Student: The binder covers a patch of strands and loops on the target, a zinc finger CHC2-type domain-containing protein from Gammaproteobacteria.

The target is: MSERIPQDFIDDLIERADIGEVIGRRVEIKKAGKEFKACCPFHNEKTPSFTVSPEKGFYHCFGCGAHGTALGFLMDYERLTFVEAIEEVAKMLGVKYLREKKI

The starting nanobody is: QVQLQQSGGGLVQAGGSLRLSCAASGRTPDLYTIGWFRQAPGKEREFVGGIWLGDGDTTYADSVRGRFTISRDDAKATVYLQMNSLKPEDTAVYYCATVEWYPSSLFGSGLYIWGQGTQVTVSS

Backbone model:
């Protein structure tokens, strides 16, 4: 497991990932115009303060300050490693990548 | 960059009402959320309520639900916090906030934009 993922592939995944789809598969989110809202999955609250913005590619929570991209969400919420998060998003997009071998 | 200018506030007796304003100016027709927060002396800043500007839906902390109402005037790029049935424990500095996000890293990066704060004092 000494392979690494090309940076240009990582950048492409971040640009193409639909954060609404990534988060929506794991958290009950409701549409709020161009954005989605939910109770935050990272802290205990009864009042929604968690926002997902597909247009901006980020989520944020006013209640606890949690924020990030789709990849960051997978790593934090599902405790995935970076490689596992990349593989999950790649699978959702139906894309393959070649790992660069580390010499 | 967006700027948030707050107004309103002041001193009011318990049971009274106040309306706070949060006016957005500068770069961004794309404000998506505005949150309201408050901070009493010696306490941590706490979330009061927020609005999703895309559909106008609102949310409130339990402590203010039914007493506070968030509304907007899109023509003036302004969000309001109407505070009714005020209690002494509502005394705090009130802030509005929004977020600008840039997809520049694995964890993302955001810039929190805060209004300057407005004192609300509720006497018993």
């Amino acid at each position: 497991m000494s392979e690494r993922i090309p940076q240009d592939f990582i950048d492409d995944l971040i640009e193409r990932a639909d954060i609404g789809e990534v988060i929506g598969r794991r958290v009950e989110i409701k549409k709020a115009g161009k954005e989605f809202k939910a109770c935050c999955p990272f802290h205990n609250e009864k009042t929604p303060s968690f926002t997902v913005s597909p247009e901006k590619g980020f989520y944020h929570c006013f209640g606890c300050g949690a924020h990030g991209t789709a990849l960051g969400f997978l790593m934090d919420y599902e405790r995935l490693t970076f490689v596992e998060a990349i593989e999950e998003v790649a699978k959702m997009l139906g894309v393959k990548y070649l790992r660069e071998k580390k010499i | 960059q967006v700027q948030l200018q707050q107004s309103g506030g002041g001193l009011v007796q318990a049971g009274g009402s106040l309306r706070l304003s949060c006016a957005a100016s500068g770069r961004t027709p794309d404000l998506y959320t505005i949150g309201w927060f408050r901070q009493a002396p010696g306490k941590e800043r706490e979330f009061v309520g927020g609005i999703w500007l895309g559909d106008g839906d609102t949310t409130y902390a339990d402590s203010v639900r039914g007493r506070f109402t968030i509304s907007r005037d899109d023509a003036k790029a302004t969000v309001y916090l109407q505070m009714n049935s005020l209690k002494p424990e509502d005394t705090a500095v009130y802030y509005c906030a929004t977020v600008e996000w840039y997809p520049s890293s694995l964890f993302g990066s955001g810039l929190y934009i805060w209004g300057q704060g407005t004192q609300v004092t509720v006497s018993s």

What holds them together?

Tutor: All three CDR loops and some framework residues meet a mix of aromatic and charged target side chains. Numbering is sequential along each chain, not by an antibody scheme. Every structure and binding outcome here comes from computation, not experiment.

Student: What does the first round's mutation, L106P, do?

Tutor: Predicted binding is essentially unchanged. This CDR3 residue keeps its backbone hydrogen bond to target T69 and its contact with F82, trading I10 for L71 and a backbone bond to G72. Binder R65 loses its bond to target T47. The starting design stays.

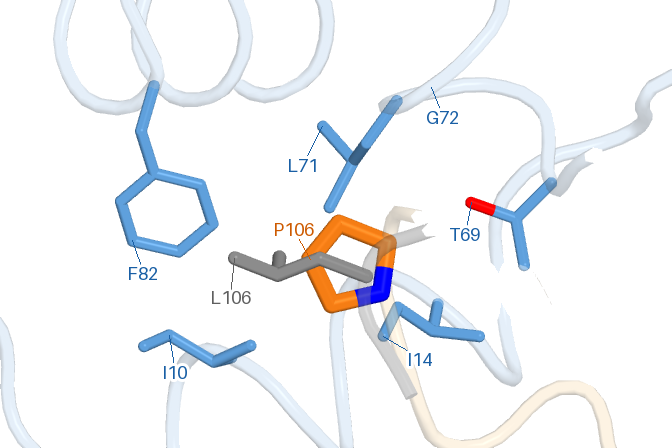
L106P, with the old side chain gray, the new one orange, and target residues including I10, T69 and F82 blue. Each close-up shows one of several predicted models, with close polar atoms joined by dashes; the text counts only contacts that most of the models share.

Student: And I34V, in CDR1?

Tutor: It ranks about the same and is not kept. Either side chain only grazes target F62, so the missing carbon probably matters little.

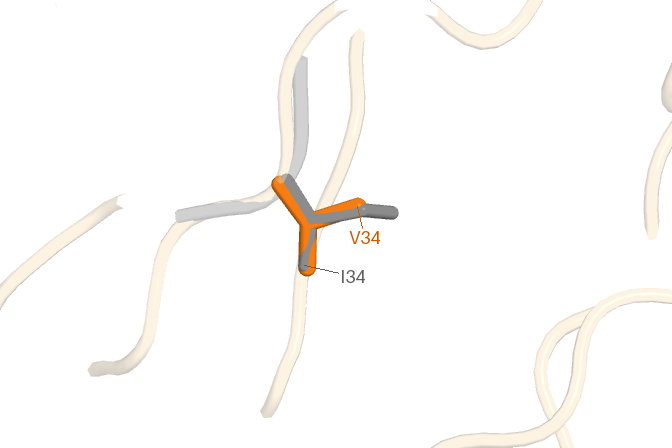
I34V, with no target residue near enough to draw.

Student: What about T33I, L106S and Y112L together?

Tutor: They are predicted to weaken binding greatly. Originally, binder T33 rests against target T51 and F62, and binder L106 against target I10 and F82, while binder Y112 skims the surface. The variant has no reliable modelled placement, and no single mutation can be blamed.

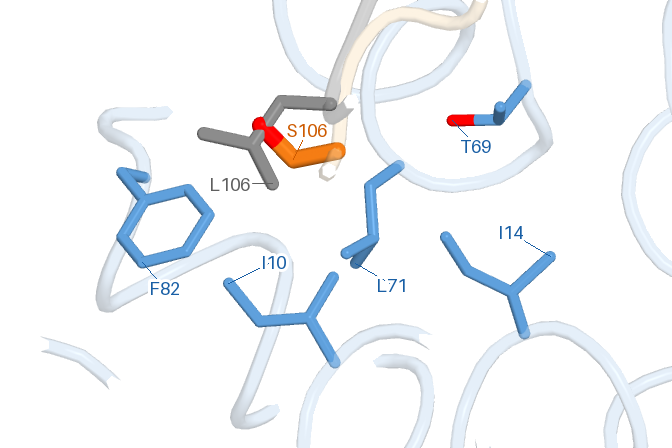
L106S near target I10, T69 and F82.

Student: How does Y112F fare alone?

Tutor: The ranking hardly moves, so tyrosine stays. Without the hydroxyl, this CDR3 ring settles against target F62 and G65. Binder V99 gains target F58 while binder W101 loses target H60, perhaps an even trade.

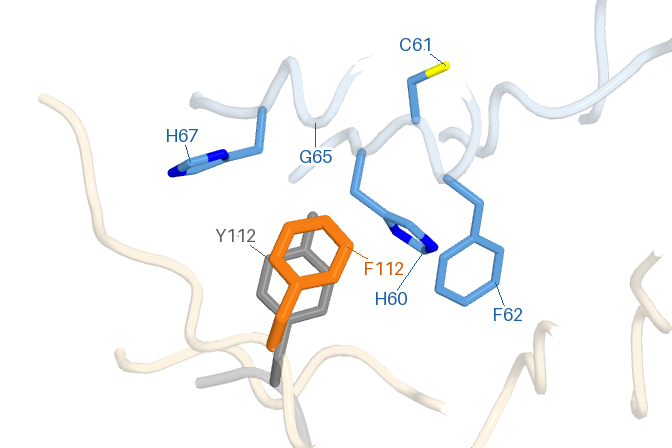
Y112F beside target H60, F62 and G65.

Student: What happens with W52Q, in CDR2?

Tutor: Predicted binding is sharply reduced. The tryptophan lies against target A32, K37 and P48 and hydrogen-bonds to T51. Glutamine yields no dependable pose; it can form hydrogen bonds, but presumably cannot replace that broad ring surface.

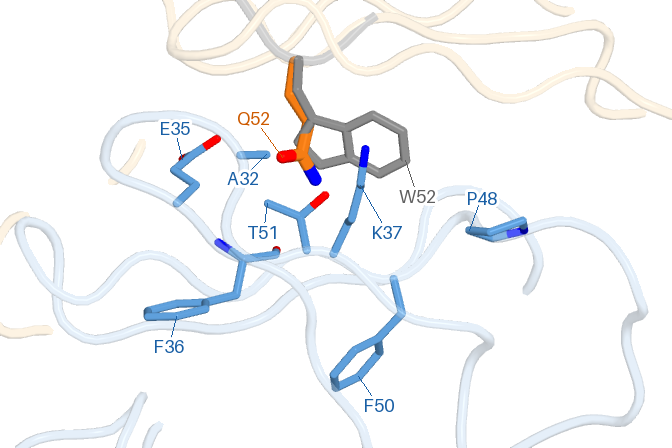
W52Q overlaid on the earlier pose, near target A32, K37, P48 and T51.

Student: And W101H, in CDR3?

Tutor: This ranks level with the start, which is retained. Histidine keeps target F58 but gives up K56, Y59 and H60. Elsewhere, binder D30 and V99 pick up target K56 and F58 respectively, which may compensate.

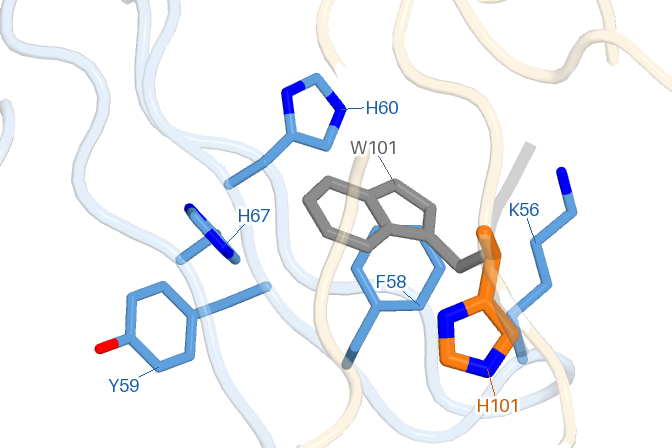
W101H beside target K56, F58, Y59 and H60.

Student: What does G110P do?

Tutor: It is predicted to strengthen binding and gives the best design so far. This CDR3 glycine has no stable contact, whereas proline leans on target H67 and may also stiffen the loop. Binder V99 gains target F62, although binder T33 and W101 lose target T51 and H60 respectively.

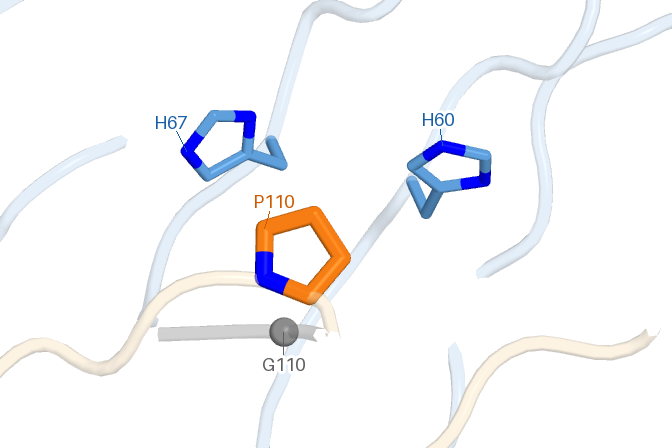
G110P with target H60 and H67.

Student: How about adding F107Y?

Tutor: Predicted binding is about the same, so it is not adopted. The CDR3 ring moves from target L71 and F82 to G68, G72 and D76, hydrogen-bonding to the aspartate. The polar gain may merely offset lost hydrophobic contact.

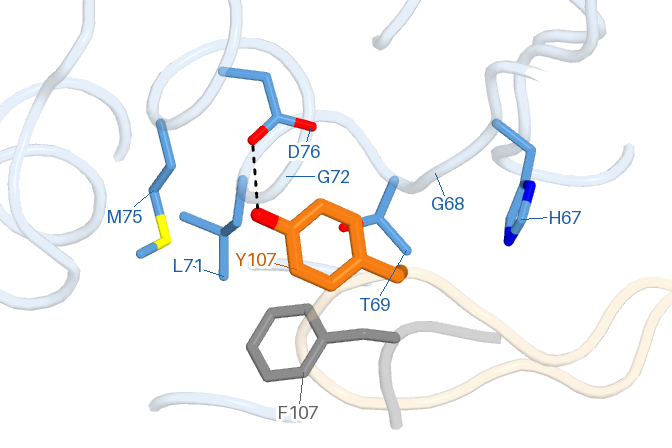
F107Y among target G68, L71, G72 and D76.

Student: And T33L, in CDR1?

Tutor: The variant is predicted to bind more tightly, so L33 joins P110. Threonine here touches only target F62, while leucine also reaches T51 and H60, probably filling the space between them better.

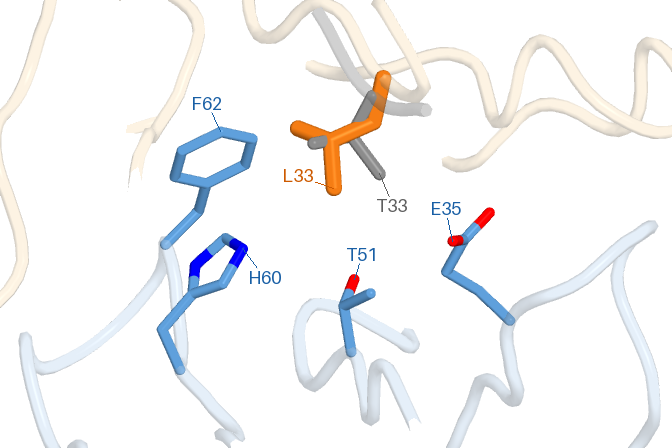
T33L facing target T51, H60 and F62.

Student: What comes of L33I?

Tutor: It ranks lower. Isoleucine keeps target F62 but loses T51 and H60, and binder V99 comes off target F58. Leucine and isoleucine are equal in size, so branching next to the backbone seems to fit less well.

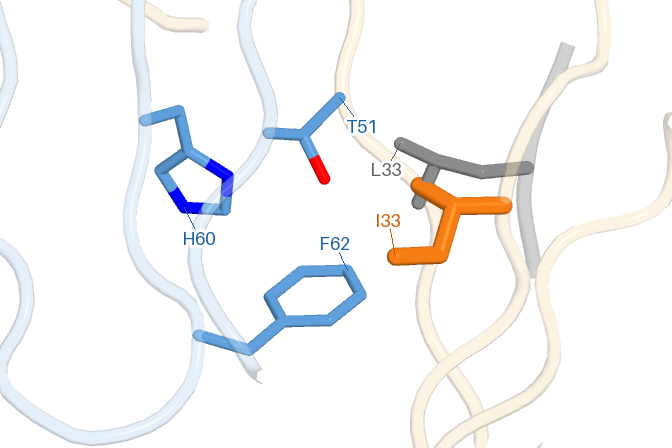
L33I with target T51, H60 and F62.

Student: What if L33I comes with Y32E and G54E?

Tutor: Predicted binding is reduced. Binder E32 hydrogen-bonds to target S53 but sits near the negative E35 and E55, where repulsion is likely. Binder I33 again keeps only target F62. In CDR2, E54 gains target G33 and K34, yet the combination still falls short.

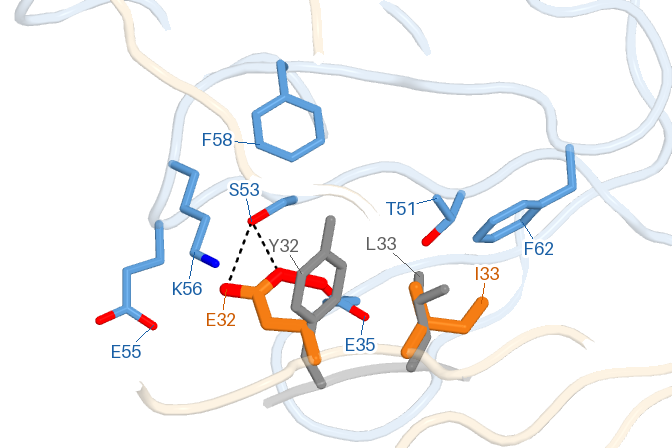
Y32E and L33I near target E35, S53, E55 and F62.

Student: And Y32E and L33I with W101Y?

Tutor: This set is also predicted to bind more weakly than the L33 design. Either ring at binder position 101 touches target F58, while the crowded negative charges and isoleucine's lost contacts recur. Those are plausible causes, though Y32E is never tested alone.

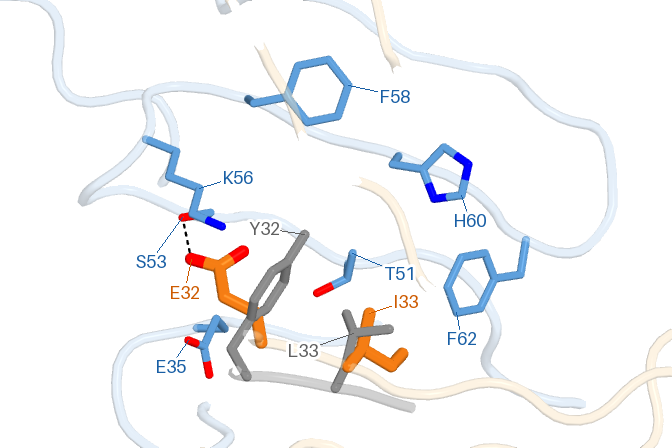
Y32E and L33I beside target E35, K56, H60 and F62.

Student: What about L33S, D55Y and V99P?

Tutor: Together they rank higher and become the best design so far. Binder S33 gives up target T51 and H60 but keeps F62 and hydrogen-bonds to E35, so a small polar residue apparently offers another way to fit. In CDR2, Y55 extends the contact with target A32 to K31 and G33. In CDR3, P99 retains target F58 and H60 but loses F62. Binder Y32 also gains a hydrogen bond to target E55. The credit cannot be divided among the three.

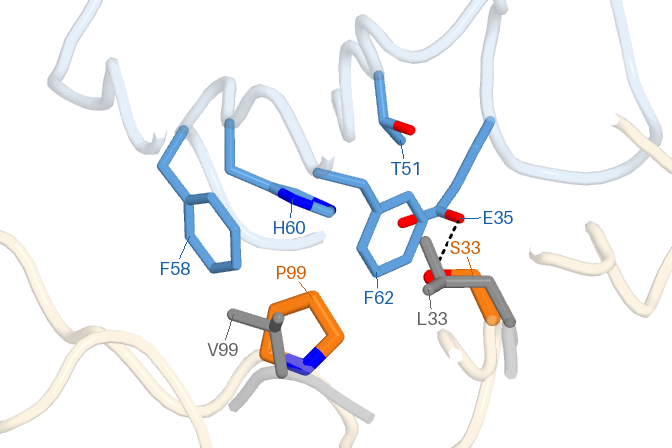
V99P and L33S with target E35, F58, H60 and F62.

Student: From there, how do Y32D, S33R and G54P fare?

Tutor: They rank far lower. Binder D32 and R33 form salt bridges with target K56 and E35 respectively, but the aspartate also lies near that glutamate and loses tyrosine's bond to target E55. Binder P54 makes no lasting contact. The nanobody shifts, and its W52 leaves target A32 and P48, which may outweigh the new bridges.

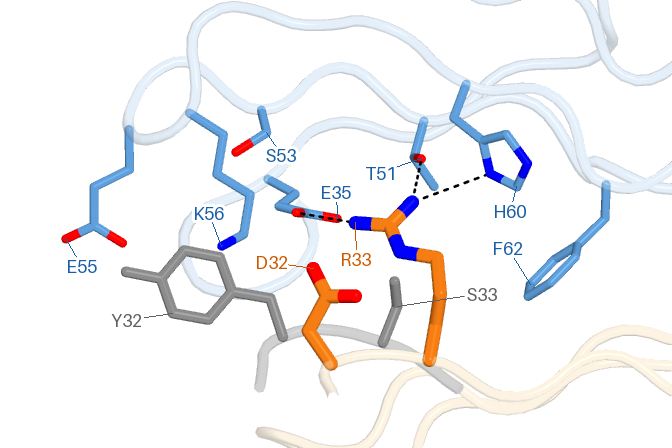
S33R and Y32D among target E35, T51, E55 and K56.

Student: What does W52H do?

Tutor: It is predicted to weaken binding severely. No trustworthy pose emerges, so new contacts cannot be described. Histidine is aromatic and can donate a hydrogen bond, but is probably too small to span target A32, K37 and P48 while reaching T51.

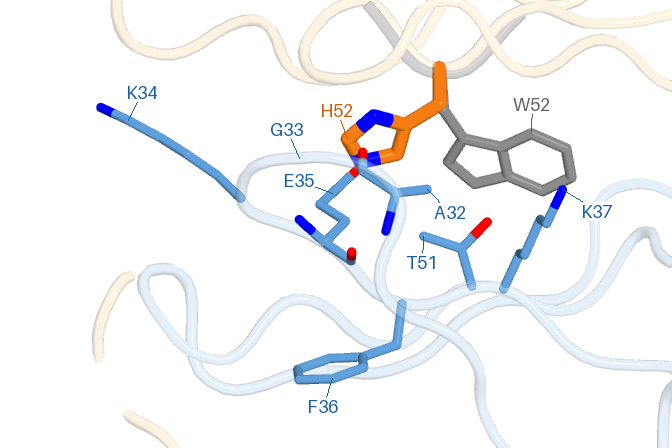
W52H overlaid on the earlier pose, near target A32, K37 and T51.

Student: And W52Y?

Tutor: Predicted binding is again greatly reduced, with no reliable placement. Even tyrosine seems unable to reproduce the way tryptophan's fused rings cover this site and present an NH to target T51.

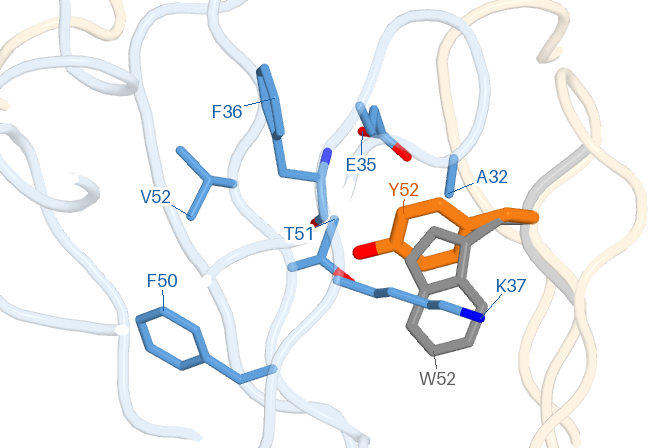
W52Y overlaid on the earlier pose, beside target A32, K37 and T51.

Student: Which design ranks highest overall?

Tutor: The one from round thirteen, carrying T33S, D55Y, V99P and G110P relative to the start. It is predicted to bind far more tightly than the starting nanobody, with a confidently modelled interface.

Its sequence is: QVQLQQSGGGLVQAGGSLRLSCAASGRTPDLYSIGWFRQAPGKEREFVGGIWLGYGDTTYADSVRGRFTISRDDAKATVYLQMNSLKPEDTAVYYCATPEWYPSSLFGSPLYIWGQGTQVTVSS

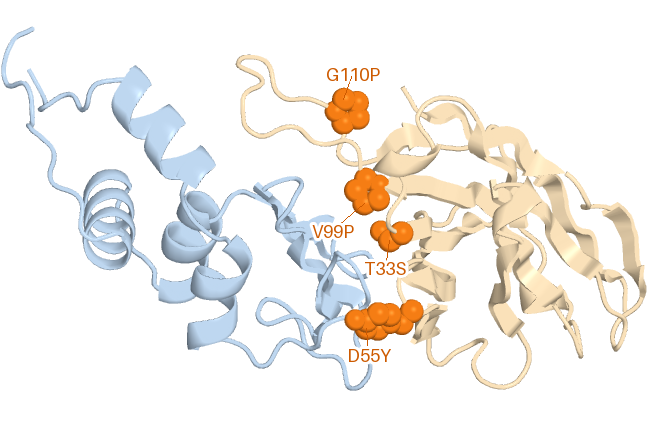
The final complex, with the target pale blue, the binder pale orange and the changed side chains as orange spheres.

Student: So what does this target want from a binder?

Tutor: The predictions most clearly favor tryptophan at binder position 52, against target A32, K37, P48 and T51. Nearby, binder D57 pairs with target K37, and framework F37 and F47 meet target F62, though these positions go untested.

They also favor proline at binder position 110, and the combination of a small hydrogen-bonding serine at 33, tyrosine at 55 and proline at 99. Among single mutations at 33, leucine outranks threonine and isoleucine. The individual swaps at 34, 101, 106, 107 and 112 make little difference.

The predictions argue against replacing binder W52, against isoleucine at 33 and, on the evidence of combined mutations only, against an acidic residue at 32. There they favor a neutral tyrosine that can lie along target E35 and K56 and hydrogen-bond to E55.